Student: The target is the protein component of ribonuclease P from Microbacteriaceae, possibly just one domain of it, and the binder is a nanobody. Here are the two sequences, each numbered straight along its chain rather than by an antibody scheme.
Target: MGTPHSIVYLRARDSGAPTRFGFIVAKTVGNAVTRNLVRRRLRSVGRDVLATHATGVDVVIRALPGSPEVSWATLHEEISAGIDRGVKKQ
Starting nanobody: QVQLQESGGGLVQAGGSLRLSCAASGTTIRNYVAGWYRQAPGKEREFVATISDGGTTYYADSVKGRFTISRDNAKNTVYLQMNSLKPEDTAVYYCAVHSVIDPNGDYWGQGTQVTVSS

A model of the two together, with the target as the first chain:
Amino acid sequence: MGTPHSIVYLRARDSGAPTRFGFIVAKTVGNAVTRNLVRRRLRSVGRDVLATHATGVDVVIRALPGSPEVSWATLHEEISAGIDRGVKKQ
Amino acid sequence: QVQLQESGGGLVQAGGSLRLSCAASGTTIRNYVAGWYRQAPGKEREFVATISDGGTTYYADSVKGRFTISRDNAKNTVYLQMNSLKPEDTAVYYCAVHSVIDPNGDYWGQGTQVTVSS
């Protein structure tokens, strides 16, 4: 599922299997310092989303260029909506 | 085999308008997030605008209210309408598309020059 600053890739897992997150932050996002910042923010968003989706999916979040320029709250909102849309299509 | 071709750049007076187009071939853009980015000489590439595969838009603060990103999936094309142009908008503008299906599906155009004179 695409959002303005990230793409959420979902794959269903067996019921009861723990949800897993992966993150892709390519060089087009920025220099190493910037990419590490984005990775930390995405991990934080993933931990928060786990509270509502603890089992049943594998999630890969790919950061897009521009993601360093938006707030944690914006990323969280976009990623949460992307996961919810993707889960509904499962 | 996927290619993006930007067009519509050029020289324009401050306060003027330009419309950039990004025509895709070798794929349909329906399952892509699309974006415009720009780079002025000696500066880092900067985010300008994005539009998701579902049509959700987001703009950099520096262009908000002046630029409009849109997409036409039937024409396989992404647009950037640029109004009220300023000299600081001078840059090479790049179109990019990012596949929502294939994480390796990331394609960039060669860029088109926009020059805004005072």
Where does the nanobody sit?

Tutor: On a mixed patch of the target. Strand residues Gly2, Thr3, Ile7, Tyr9 and Arg62 line part of it, loops add Pro4, His5, Leu64, Pro65, Gly66 and Val70, and helices bring Thr28, Glu69, Thr74 and Glu78. In the starting model, the binder's CDR2 lies over Pro4, its CDR3 reaches Ile7, Tyr9 and Arg62, and its framework residues Tyr37, Phe47 and Trp108 cover the area around Pro65. All of this, the verdicts on binding included, is computed by structure prediction; nothing has been measured at the bench.

Student: Trial 1 is aspartate 53 to serine, in the binder's CDR2. Asp53 only grazes the target's Gly2. What's the verdict on the mutation?

Tutor: Detrimental, and by a large margin, according to the prediction. The baseline stays as it was. The model no longer settles on a dependable placement, so new contacts can't be read. One small contact doesn't explain so large a drop; losing the negative charge may matter, but that is a guess.

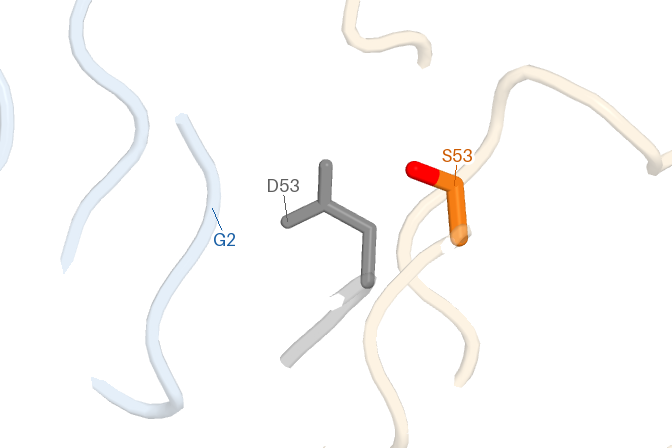
Aspartate 53 to serine beside the target's Gly2, with the old side chain gray, the new one orange and the target blue. The close-ups each come from a single predicted structure, whose polar contacts are dashed; some don't hold up in repeat predictions, and the text doesn't count them.

Student: Trial 2 is tyrosine 58 to arginine, also in CDR2. Tyr58 packs against the target's Pro4, His5 and Val70. I'm worried this might wreck binding. Should I be?

Tutor: No, the prediction leaves binding about where it was, and the baseline is kept. Arg58 still packs on Pro4 and His5, gives up Val70, and forms a salt bridge with the target's Glu78. Probably the new charge pairing offsets the lost aromatic packing.

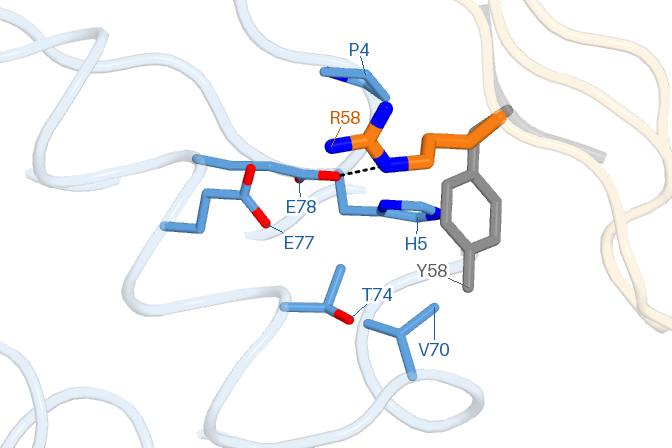
Tyrosine 58 to arginine, with target residues including Pro4, His5, Val70 and Glu78.

Student: Trial 3 is serine 52 to asparagine. Ser52, in CDR2, packs on the target's Thr3. Is binding to the target worse or better with it?

Tutor: Worse, by prediction, so the baseline doesn't move. The modelled position of the variant is too uncertain to say what Asn52 touches. Perhaps a larger, strongly polar side chain suits this spot poorly, though no contact confirms it.

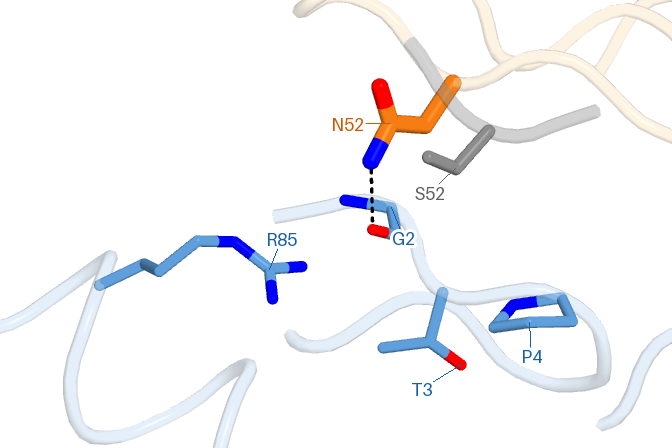
Serine 52 to asparagine, with the target's Gly2, Thr3, Pro4 and Arg85.

Student: Trial 4 puts a greasy residue at the same place: serine 52 to leucine. The starting contact is again Ser52 on the target's Thr3. Verdict?

Tutor: Neutral in the prediction; the baseline carries on unchanged. Leu52 packs on Gly2 and Pro4 as well as Thr3. Elsewhere, though, the binder's Val33 loses Leu64, and the side chains of Arg45 and Thr50 lose their hydrogen bonds to the backbones of Thr28 and Pro4. The likely reading is that leucine's bulk gains local packing at a cost to its surroundings.

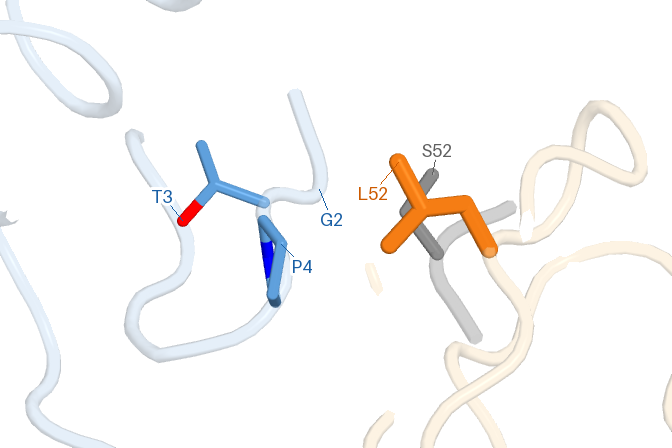
Serine 52 to leucine, with the target's Gly2, Thr3 and Pro4.

Student: Trial 5 moves to CDR3: aspartate 106 to leucine. Asp106 makes a salt bridge with the target's Arg62. Might this one wreck binding?

Tutor: Yes, binding is predicted to worsen greatly, and the baseline stands. No reliable placement remains from which to read contacts. The plain inference is that leucine can neither pair with Arg62's charge nor hydrogen-bond to it.

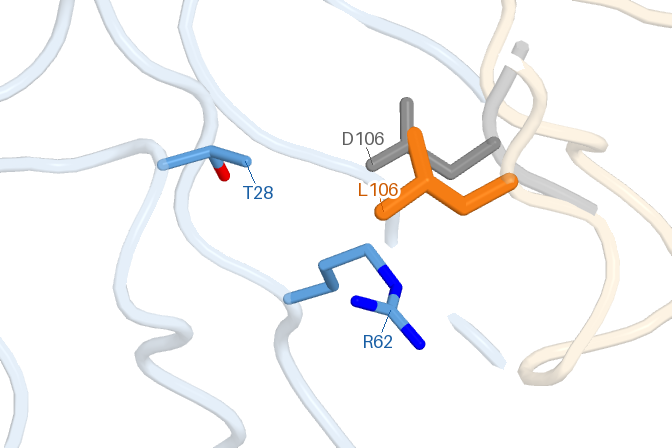
Aspartate 106 to leucine, with the target's Thr28 and Arg62.

Student: Trial 6 returns to CDR2 with serine 52 to threonine. Ser52 still has just its packing on the target's Thr3. Does binding get worse or better?

Tutor: Better, and the predicted gain is large. This mutation is carried forward, so the baseline now has Thr52. The new side chain packs on Gly2, Thr3 and Pro4, and the backbone of the binder's Gly105 gains a hydrogen bond to Arg62. Threonine probably adds just enough bulk: it reaches the same three residues as leucine did, without the losses seen there.

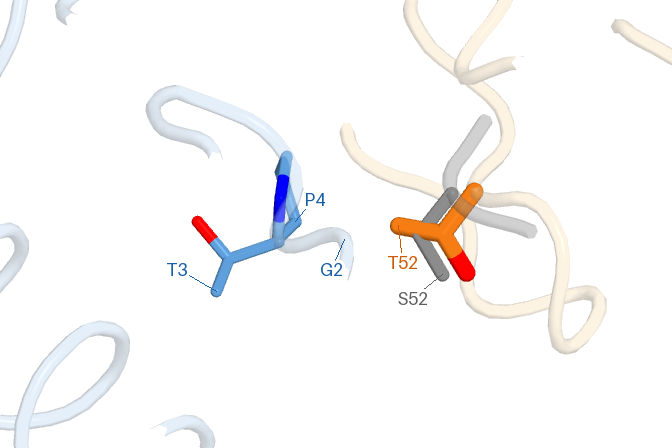
Serine 52 to threonine, with the target's Gly2, Thr3 and Pro4.

Student: Trial 7 is glycine 105 to serine, in CDR3. That is the residue whose backbone now bonds to the target's Arg62. What's the verdict?

Tutor: Neutral, as predicted, with no change of baseline. Ser105 has no lasting contact with the target, so the backbone bond is gone. Since binding is expected to hold anyway, that bond seems to contribute little.

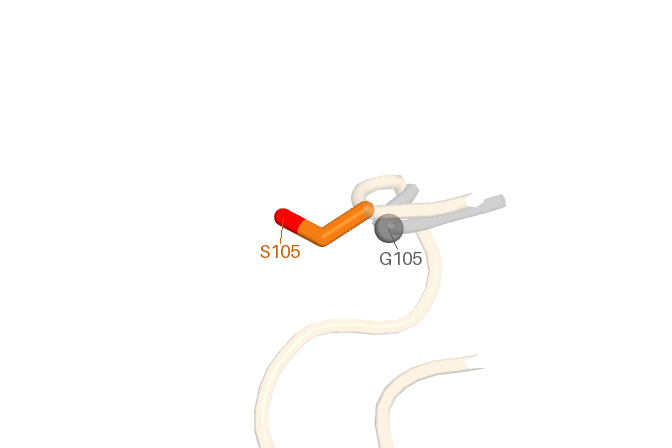
Glycine 105 to serine, with no target residue close enough to be drawn.

Student: Trial 8 is isoleucine 101 to serine. Ile101, in CDR3, brushes the target's Tyr9. Should I worry about losing a greasy side chain there?

Tutor: No, the mutation seems to leave predicted binding alone, and the baseline remains. Ser101 brushes Tyr9 just as lightly. A position so loosely engaged probably has little use for a large hydrophobic group.

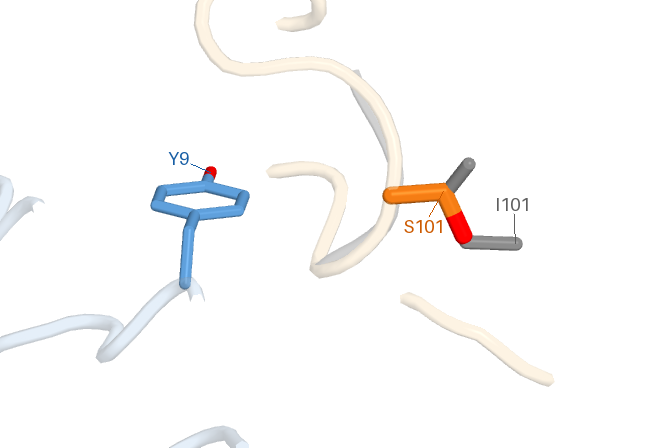
Isoleucine 101 to serine beside the target's Tyr9.

Student: Trial 9 is valine 100 to isoleucine, next door in CDR3. Val100 packs on the target's Ile7. Worse or better?

Tutor: Neither; the predicted binding is essentially unchanged, and so is the baseline. Ile100 packs on the same Ile7. The slightly larger side chain keeps the hydrophobic contact but finds no new partner, which fits the flat result.

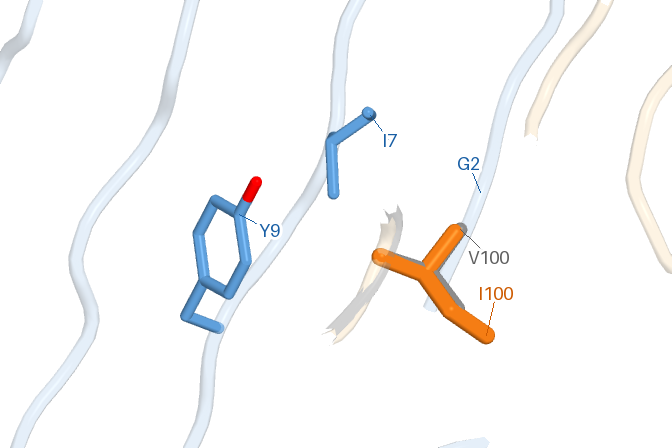
Valine 100 to isoleucine, with the target's Gly2, Ile7 and Tyr9.

Student: Trial 10 is histidine 98 to tyrosine, at the start of CDR3. His98 packs on the target's Leu64 and Pro65. Verdict on swapping one ring for a larger one?

Tutor: Detrimental, the model suggests, so the baseline is retained. Tyr98 still packs on Leu64 and Pro65, but the binder's Tyr58 loses its packing on Thr74, and Gly105 loses its backbone bond to Arg62. Trial 7 suggests the second loss matters little. The larger ring may disturb its neighbours, but that is only an inference.

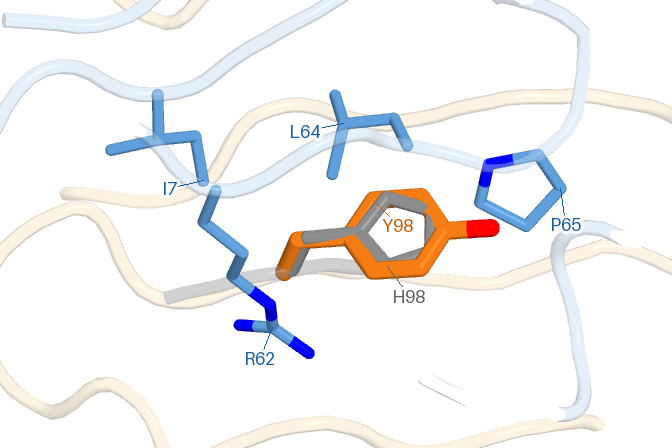
Histidine 98 to tyrosine, with the target's Ile7, Arg62, Leu64 and Pro65.

Student: Trial 11 is threonine 50 to proline, in CDR2. Thr50 packs on the target's Pro4, and its side chain hydrogen-bonds to Pro4's backbone. I'm worried about giving up that bond. Should I be?

Tutor: No, the mutation is predicted to enhance binding, and Pro50 joins the baseline. It keeps the packing on Pro4 without the hydrogen bond, while the binder's Phe47 gains packing on Glu69 and Val70. Compact, nonpolar contact seems to be enough at this position, and the added Phe47 packing may account for the gain.

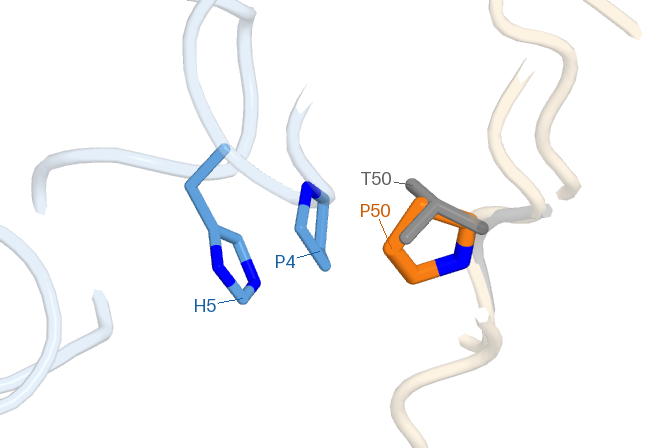
Threonine 50 to proline, with the target's Pro4 and His5.

Student: Trial 12 goes back to Asp53, still just grazing the target's Gly2, and makes it alanine. Is aspartate 53 to alanine worse or better for binding?

Tutor: Worse, on the prediction, and the baseline is left alone. Ala53 keeps no steady contact, and Thr52 loses its packing on Gly2, though Thr56 gains some on Pro4. Serine and alanine both remove the negative charge, so the charge may be what helps, but the contacts don't prove it.

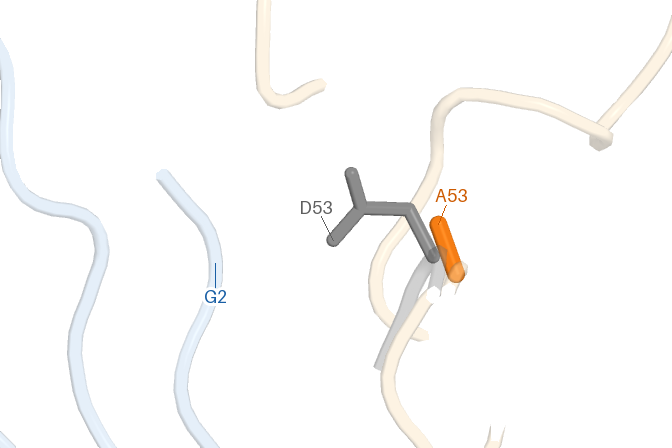
Aspartate 53 to alanine beside the target's Gly2.

Student: Trial 13 is proline 50 to phenylalanine. Pro50 packs on the target's Pro4. Verdict?

Tutor: Detrimental, with a large predicted loss; the baseline keeps Pro50. The model gives no trustworthy placement for the variant, so its contacts are unknown. Phenylalanine is much bulkier than threonine or proline, and probably too big for this spot.

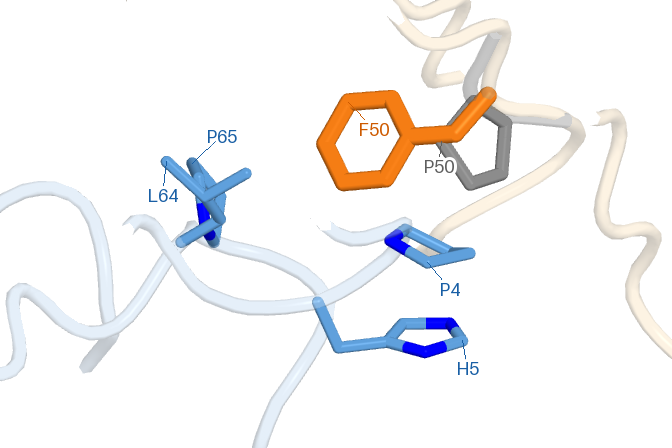
Proline 50 to phenylalanine, laid onto the earlier design's pose, with the target's Pro4, His5, Leu64 and Pro65.

Student: Trial 14 is aspartate 102 to isoleucine, in CDR3. Asp102 lightly touches the target's Tyr9 and Arg62. Might losing an acid near an arginine wreck binding?

Tutor: No, predicted binding stays about level, and the baseline is unaltered. Ile102 makes the same light touches, and only Gly105's backbone bond to Arg62 disappears. Asp102's charge was not forming a salt bridge, which may be why it can be spared.

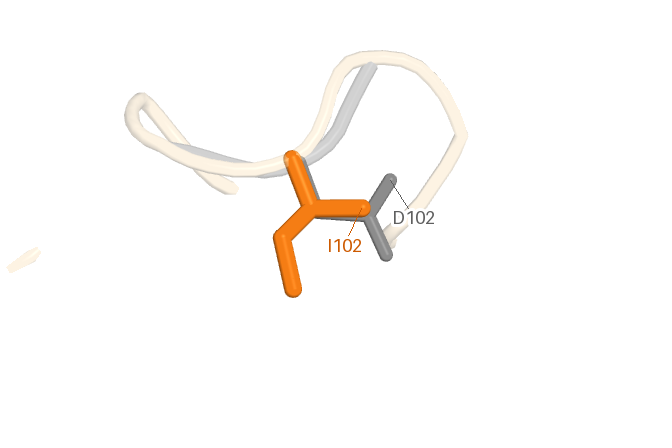
Aspartate 102 to isoleucine, with no target residue close enough to be drawn.

Student: Trial 15 is serine 99 to glutamine, also in CDR3. The backbone of Ser99 hydrogen-bonds to the target's Tyr9 and Arg62. Is binding worse or better?

Tutor: Worse, by the model's reckoning, so Ser99 stays in the baseline. Gln99 keeps both backbone bonds, while Gly105 loses its own. That loss came without harm in trials 7 and 14, so it hardly explains the drop. Glutamine's extra length may fit poorly, but the contacts don't settle it.

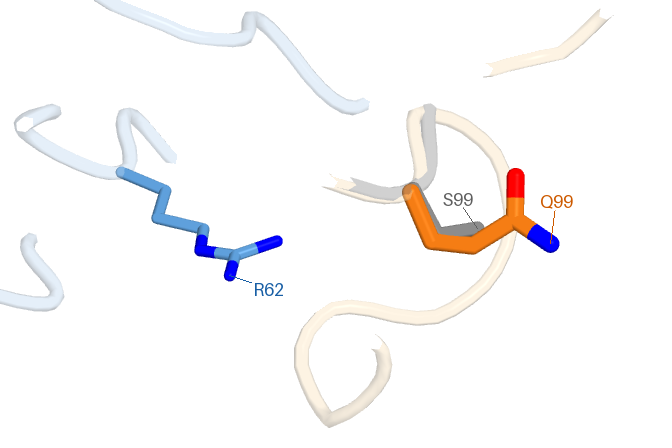
Serine 99 to glutamine, with the target's Arg62.

Student: Trial 16 is aspartate 106 to serine. Asp106 still holds its salt bridge with the target's Arg62. Verdict?

Tutor: Beneficial, the prediction says, and Ser106 enters the baseline. The salt bridge gives way to a hydrogen bond with the same Arg62. With leucine so poor here, the position seems to need a polar partner for Arg62, but not a full charge.

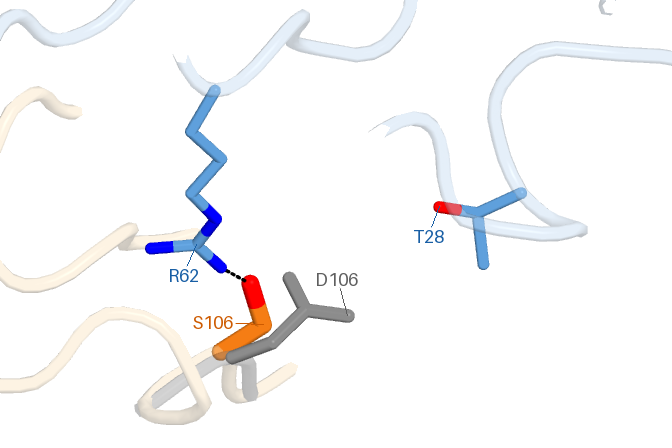
Aspartate 106 to serine, with the target's Thr28 and Arg62.

Student: Which design is the best overall, then?

Tutor: The one carrying serine 52 to threonine, threonine 50 to proline and aspartate 106 to serine. It is predicted to bind far better than the start.
Best design: QVQLQESGGGLVQAGGSLRLSCAASGTTIRNYVAGWYRQAPGKEREFVAPITDGGTTYYADSVKGRFTISRDNAKNTVYLQMNSLKPEDTAVYYCAVHSVIDPNGSYWGQGTQVTVSS

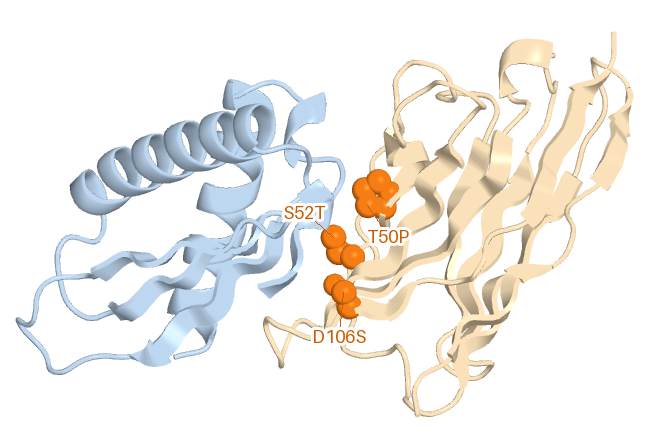
The whole final complex, target pale blue and binder pale orange, with the side chains that differ from the start as orange spheres.

Student: So what does this target want from a binder?

Tutor: The predictions favor a snug CDR2 over Gly2, Thr3 and Pro4. Position 52 does best with threonine, while asparagine is worse and leucine gains nothing overall. Position 50 wants something compact such as proline, not a bulky aromatic. Position 53 is best left as aspartate, though the reason is unclear. Position 58 can take tyrosine or arginine.

In CDR3, position 106 should offer Arg62 a polar side chain, with serine ahead of aspartate and leucine to be avoided. Position 100 needs a modest hydrophobic side chain against Ile7, and valine and isoleucine serve equally. Histidine 98 and serine 99 are better kept than enlarged to tyrosine and glutamine. Positions 101, 102 and 105 tolerate the changes tried, so they are less likely places to find a gain.

Val33, Tyr37, Phe47 and Trp108 supply hydrophobic packing throughout, but none was mutated, so their importance is inferred from contacts alone.